# A nanobody against a phage tail assembly protein

The surface this nanobody covers is largely helical, with exposed leucines and a methionine lying beside acidic side chains. It belongs to a phage tail assembly protein from Gammaproteobacteria, possibly just one domain of it. Nothing here has been measured: the structures and all effects on binding are computed predictions.

Target: MENPNSATITLNVPIKTSDKPIGSFTMRKPSAGELRGVKLFDMMQGDTAAYIEVLPRVTNPALTKGQAASLDLSDILQVMEKVGDWFAGKSESTPAA

Starting nanobody: QVQLVESGGGSVQAGGSLRLSCVASGDTFSIAVLGWFRQAPGKEREGVAALFVRRGFSYYADSVKGRFTVSLDNAKNTVYLQMNSLKPEDTALYYCAALVSVEYSSGGTKYEWYWGQGTQVTVSA

Here is the predicted structure of the unmutated complex.
Amino acid sequence: MENPNSATITLNVPIKTSDKPIGSFTMRKPSAGELRGVKLFDMMQGDTAAYIEVLPRVTNPALTKGQAASLDLSDILQVMEKVGDWFAGKSESTPAA
Amino acid sequence: QVQLVESGGGSVQAGGSLRLSCVASGDTFSIAVLGWFRQAPGKEREGVAALFVRRGFSYYADSVKGRFTVSLDNAKNTVYLQMNSLKPEDTALYYCAALVSVEYSSGGTKYEWYWGQGTQVTVSA
Repeated sequence: MENPNSATITLNVPIKTSDKPIGSFTMRKPSAGELRGVKLFDMMQGDTAAYIEVLPRVTNPALTKGQAASLDLSDILQVMEKVGDWFAGKSESTPAA
Repeated sequence: QVQLVESGGGSVQAGGSLRLSCVASGDTFSIAVLGWFRQAPGKEREGVAALFVRRGFSYYADSVKGRFTVSLDNAKNTVYLQMNSLKPEDTALYYCAALVSVEYSSGGTKYEWYWGQGTQVTVSA
């Protein structure tokens, strides 16, 4: 069943592991605790370093920082868009859809 | 549900410029990201540039920053990649790509990438 605070990310380029490649993972909307040490503004502006810190905290299977850093651009762009979708519409000026 | 047609590829000497175009058609309202990717023979496909349509934010790979510019003409549903100061290392098949978000009545949002056929860029020393 769909959960608006969770998303399945199907990877265009699977993450290599010592065993089977990771072809998809689920990601949940970060909580305040899961954003510890990371500014939401940086994530909304496409700062990949912010995603490398947060993805291990919110993914299943849990990605390592190295795995998060290895994501193909097409896959990190999916993640960035979903994060933007979760946090769009706050009191900041958001363009009309 | 989205079709992408690239054009503007060709051969150029190092230091030259090319502008790639990509016309999107179909259900273009659902496009969230428009991007350019490239693949050289024997190498993995890599991302070059992307535009987050509704947020107006652009992303560039480090190897092309300052040389390439992505832009969008909404009236024509056309994304461009202006490529300046081209190097032999830029030689590749360049793909336009669109990330589409689709809401289903059963709930949830699904993301799908749609890809063009590619346009060849060849940069000679």

Numbering runs sequentially along each chain, without an antibody numbering scheme. At the start, the binder's CDR2 loop, CDR3 loop and framework cover the target's Leu73, Ser74 and Leu77, while all three CDRs meet its Glu81. Each mutant is compared with the parent, the best design so far.

## Phe52 to Trp, Arg55 to Tyr, Tyr111 to Phe

What's the binding verdict on these three mutations?

Prediction: much weaker binding, with no reliable pose. In the parent's CDR2, Phe52 rests on the target's Leu77, Met80 and Glu81, and Arg55 forms a salt bridge with Glu81. Tyr111, in CDR3, lies against target Glu81 and Lys82. Added bulk, lost charge or the missing hydroxyl could each be responsible.

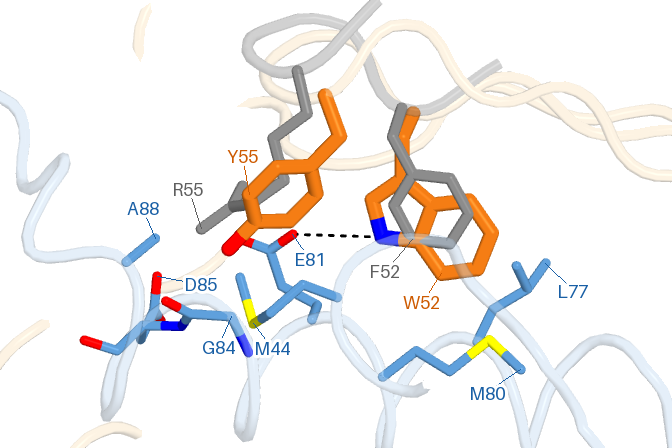
Arg55 to Tyr and Phe52 to Trp near Leu77, Met80 and Glu81, with old side chains gray, new ones orange and target residues blue. Only one of the repeated predictions is pictured each time, with dashes for its possible hydrogen bonds; the text counts only contacts that most of the models share.

## Tyr59 to His

Imagine changing only Tyr59 to His. How would affinity compare?

Prediction: roughly unchanged, so the parent stays. This CDR2 residue trades packing on the target's Thr48 and Leu73 for a hydrogen bond to the backbone of Gly46, apparently an even exchange.

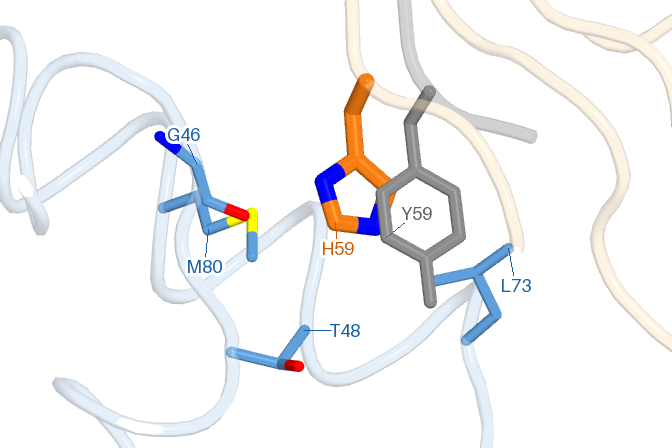
Tyr59 to His beside the target's Gly46, Thr48 and Leu73.

## Gly107 to Val

Would Gly107 to Val hurt binding?

Prediction: no, it should help, and this becomes the parent. The CDR3 glycine only grazes target Glu2, whereas valine's backbone hydrogen-bonds to Ser6 and Thr8 on a target strand. Valine favors extended backbones, which may encourage this pairing. Elsewhere, binder Arg54 gains a salt bridge with Asp85, though Tyr59 leaves Thr48.

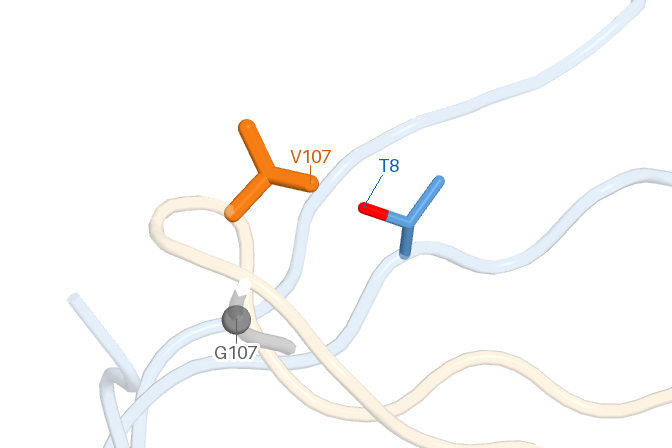
Gly107 to Val beside target Thr8, with the old binder laid onto the new pose.

## Ala32 to Arg

Where does Ala32 to Arg leave binding?

Prediction: stronger, and the mutation is kept. Both residues pack against the target's Glu81 from CDR1. No new salt bridge appears, but a positive charge plausibly suits this acidic neighborhood.

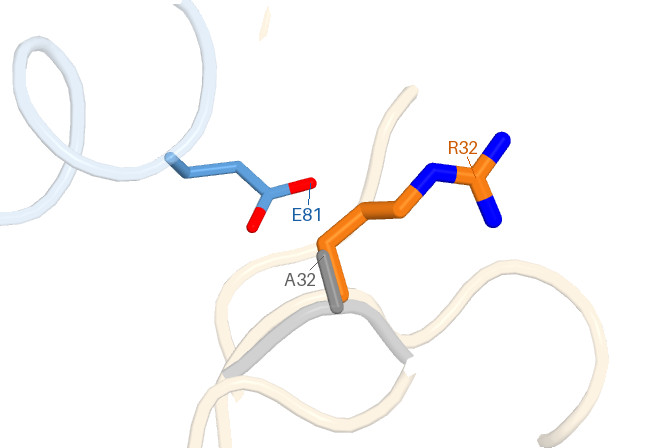
Ala32 to Arg next to target Glu81.

## Phe57 to Arg, Ser105 to Gln, Trp113 to Val

Suppose all three change together. How does affinity compare?

Prediction: far lower, with no dependable pose. The parent's Phe57, in CDR2, covers target Gln45 and Gly46. In CDR3, Ser105 pairs backbones with Asn3, while Trp113 covers Ser74 and Leu77 and hydrogen-bonds to the Ser74 backbone. Losing the aromatic rings may be costly, but no single mutation can be blamed.

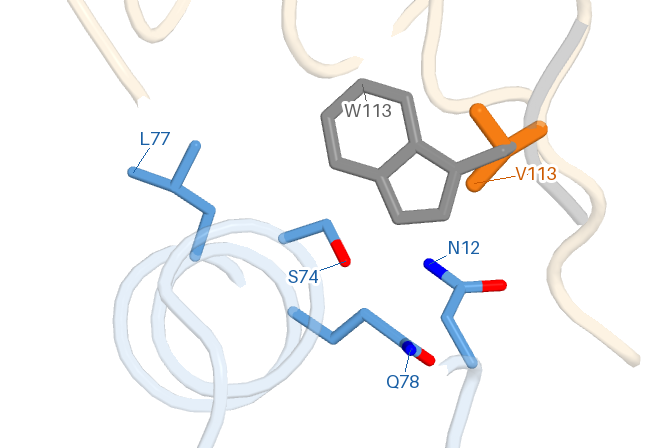
Trp113 to Val near target Ser74, Leu77 and Gln78, with the mutant laid onto the parent's pose.

## Glu103 to Asp

Would Glu103 to Asp cost any affinity?

Prediction: yes, it should hurt. Glu103, in CDR3, has no lasting target contact, but the shorter aspartate puts its negative charge near the target's Glu2. Repulsion may unsettle the loop, since binder Val107 and Thr109 lose backbone bonds to Thr8 and Ser6, respectively.

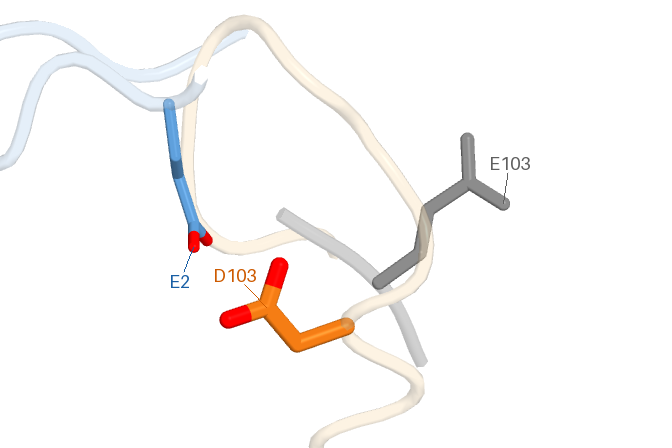
Glu103 to Asp near target Glu2.

## Leu99 to Phe

What's the verdict on Leu99 to Phe?

Prediction: much weaker binding, and no convincing pose. Leu99 sits in CDR3 against the target's Gln78 and Glu81. A larger, rigid ring may not fit among this parent's surrounding side chains.

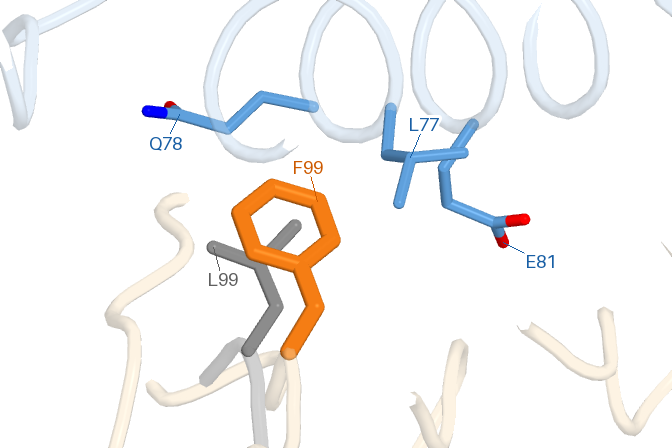
Leu99 to Phe beside target Leu77, Gln78 and Glu81.

## Tyr111 to Met

Picture the parent with only Tyr111 changed to Met. How does its affinity compare?

Prediction: far lower. Methionine touches the same target residues, Gln78, Glu81 and Lys82, but binder Thr109 loses its backbone bond to Ser6, and Tyr59 and Leu99 lose some packing. New salt bridges from binder Arg32 and Arg45 do not compensate. Perhaps a flexible chain cannot brace CDR3 as tyrosine does.

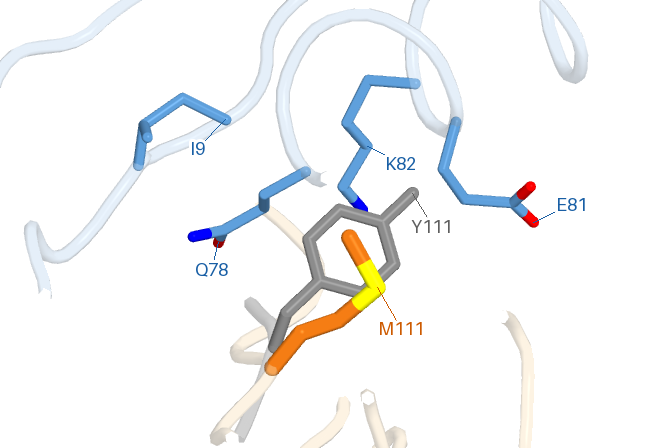
Tyr111 to Met among target Ile9, Gln78, Glu81 and Lys82.

## Phe52 to Ser

Would Phe52 to Ser harm binding?

Prediction: yes, severely. Serine hydrogen-bonds to target Glu81 but gives up the ring's packing on Leu77 and Met80. The pose shifts, and despite some new contacts, binder Tyr59 leaves Leu73 and Val107 loses its bond to Thr8. This greasy patch seems to need a hydrophobic cover.

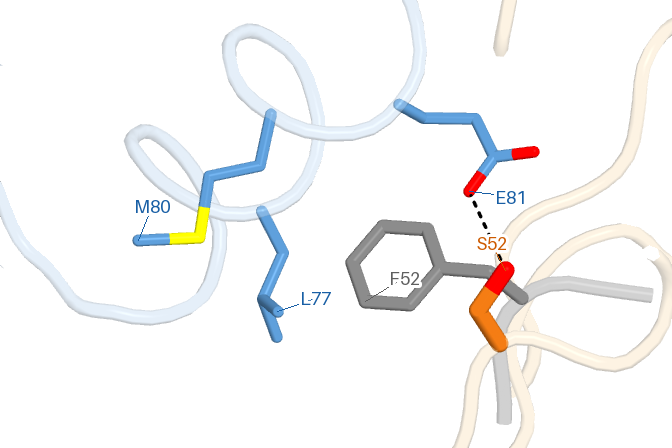
Phe52 to Ser facing target Leu77, Met80 and Glu81.

## Arg32 to Phe, Arg54 to Ser, Tyr111 to Arg

What's the binding verdict on this combination?

Prediction: much weaker, with no trustworthy pose. In the parent, Arg32 meets target Glu81, Arg54 in CDR2 pairs with Asp85, and Tyr111 lies along Gln78, Glu81 and Lys82. The mutant removes positive charges facing acids and adds one near a lysine. Either might hurt, but the effects cannot be separated.

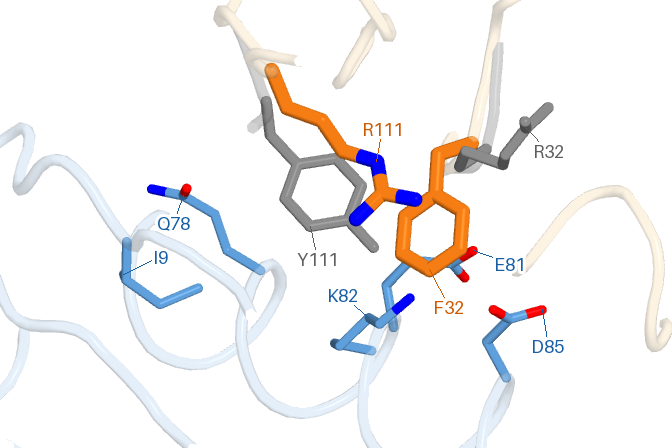
Tyr111 to Arg and Arg32 to Phe near target Glu81, Lys82 and Asp85, with the mutant laid onto the parent's pose.

## Leu99 to Phe, Tyr104 to Thr, Trp113 to Asn

Imagine these three CDR3 mutations together. How would affinity compare?

Prediction: higher, and all three carry forward. Position 99 moves from the target's Gln78 and Glu81 to Ser74, Leu77 and Gln78, taking over surface that Trp113 covered. Asn113 instead hydrogen-bonds to Asn12 and Gln78. Thr104 replaces tyrosine's packing on Glu2 with a backbone bond to Asn3. Binder Tyr111 also gains contact with Ile9 and a hydrogen bond to Glu81.

Why does Phe99 fare so differently here than alone? Shrinking residue 113 may make room for it, though the credit belongs to the set.

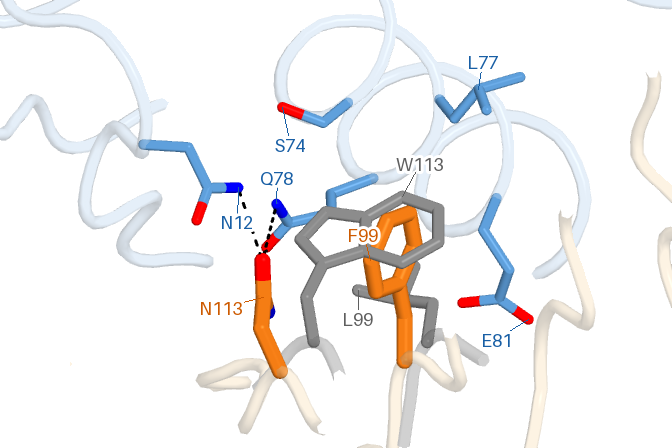
Trp113 to Asn and Leu99 to Phe near target Asn12, Ser74, Leu77 and Gln78.

## Tyr111 to Phe

Would Tyr111 to Phe weaken the grip?

Prediction: yes, greatly. The ring still packs on target Ile9, Gln78 and Glu81, but the hydrogen bonds to Glu81 and the Lys82 backbone disappear. Binder Val107 and Asn113 also lose their bonds to Thr8 and Gln78. With methionine also scoring poorly, tyrosine's hydroxyl-bearing ring appears to help organize the loop.

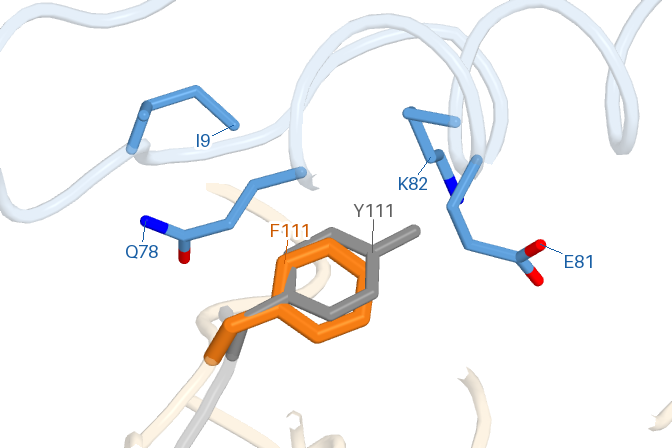
Tyr111 to Phe among target Ile9, Gln78, Glu81 and Lys82.

## Arg32 to Gln

What's the verdict on Arg32 to Gln?

Prediction: much weaker binding, without a credible pose. Glutamine is long and polar, but it lacks the charge that arginine holds against target Glu81, which is the likely reason.

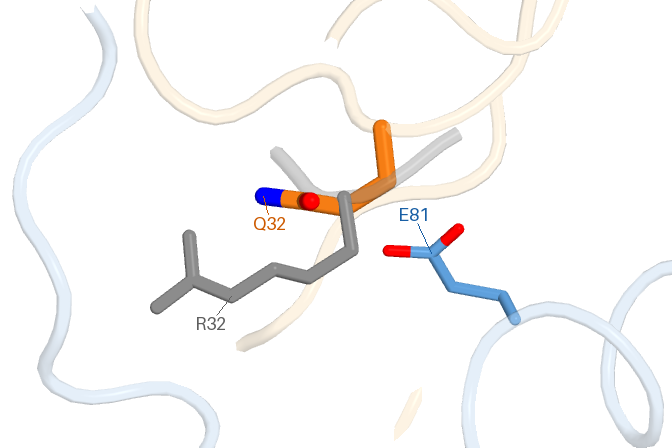
Arg32 to Gln beside target Glu81.

## Arg32 to Asn

Suppose Arg32 becomes Asn instead. How does affinity compare with the parent's?

Prediction: far lower. Asparagine keeps the packing on target Glu81 and even hydrogen-bonds to it, while binder Tyr111 loses its own bond to that residue. A neutral donor seems a poor substitute for positive charge.

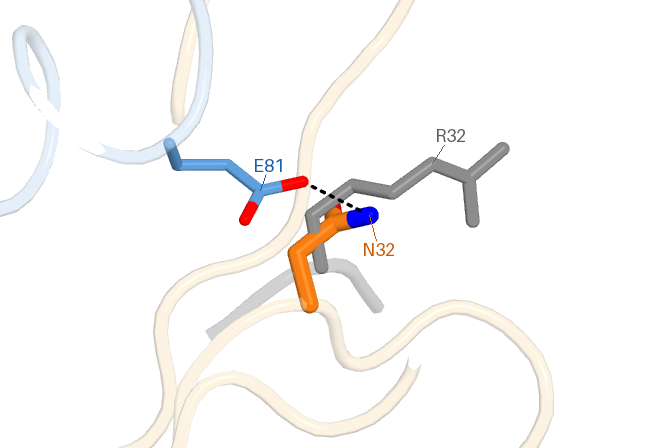
Arg32 to Asn beside target Glu81.

## Val53 to Pro, Gly56 to Asn, Tyr59 to Pro

Would these CDR2 mutations hurt binding?

Prediction: yes, badly. Position 53 loses a glancing touch on target Glu92, and position 56 has no lasting contact either way. Pro59 gives up tyrosine's packing on Leu73 and merely brushes Leu77, while binder Asn113 loses its bond to Gln78. Adding prolines and removing a glycine could distort the loop, though no mutation is isolated.

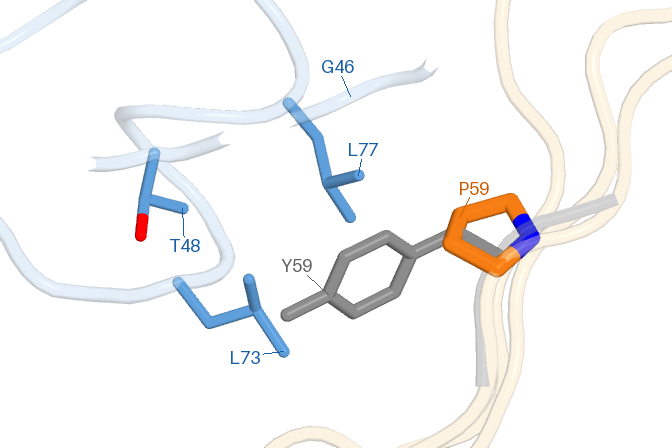
Tyr59 to Pro near target Thr48, Leu73 and Leu77.

## Arg55 to Thr

What's the binding verdict on Arg55 to Thr?

Prediction: much weaker. In this parent, Arg55 reaches from CDR2 to hydrogen-bond with the backbone of target Met44 and lies across Met44, Gly84 and Ala88. Threonine only skims Ala88, apparently too short to span the gap.

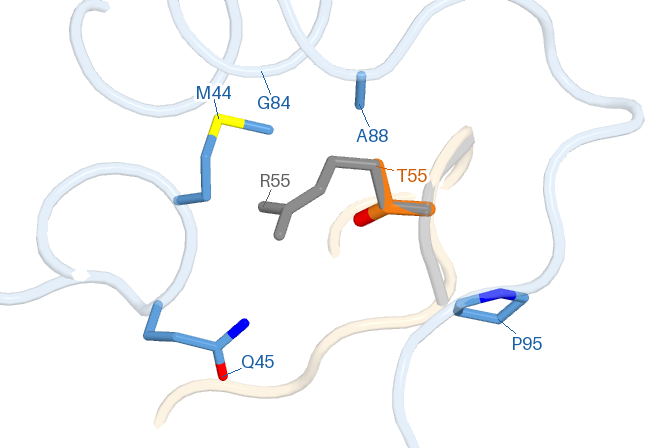
Arg55 to Thr near target Met44, Gly84 and Ala88.

## What this target wants

The best design carries Ala32 to Arg, Leu99 to Phe, Tyr104 to Thr, Gly107 to Val and Trp113 to Asn. It is predicted to bind far better than the starting nanobody, with a confidently modelled interface.

Final nanobody: QVQLVESGGGSVQAGGSLRLSCVASGDTFSIRVLGWFRQAPGKEREGVAALFVRRGFSYYADSVKGRFTVSLDNAKNTVYLQMNSLKPEDTALYYCAAFVSVETSSVGTKYENYWGQGTQVTVSA

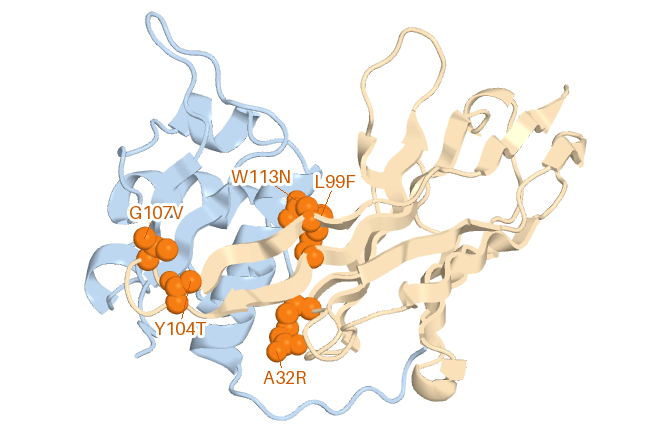
The final complex, with the target pale blue, the binder pale orange and side chains that differ from the start as orange spheres.

The predictions favor hydrophobic cover for the target's Leu77 and Met80, supplied by binder Phe52 and, over Leu77, by Phe99 when accompanied by Asn113 and Thr104. They favor arginine at binder position 32 facing Glu81, and a long arginine at 55 reaching Met44. Arg54 pairs with target Asp85 and Glu92, although it is never varied alone.

In CDR3, the predictions favor Val107, whose backbone joins that of Thr109 in pairing with the target's Ser6 to Thr8 strand, and tyrosine at 111, packing and hydrogen-bonding at Glu81 and Lys82. Position 59 tolerates histidine in the starting design.

They argue against neutral residues at 32, small polar ones at 52 or 55, aspartate at 103, replacing Tyr111, and enlarging residue 99 alone. A new hydrogen bond does not necessarily repay lost charge or packing.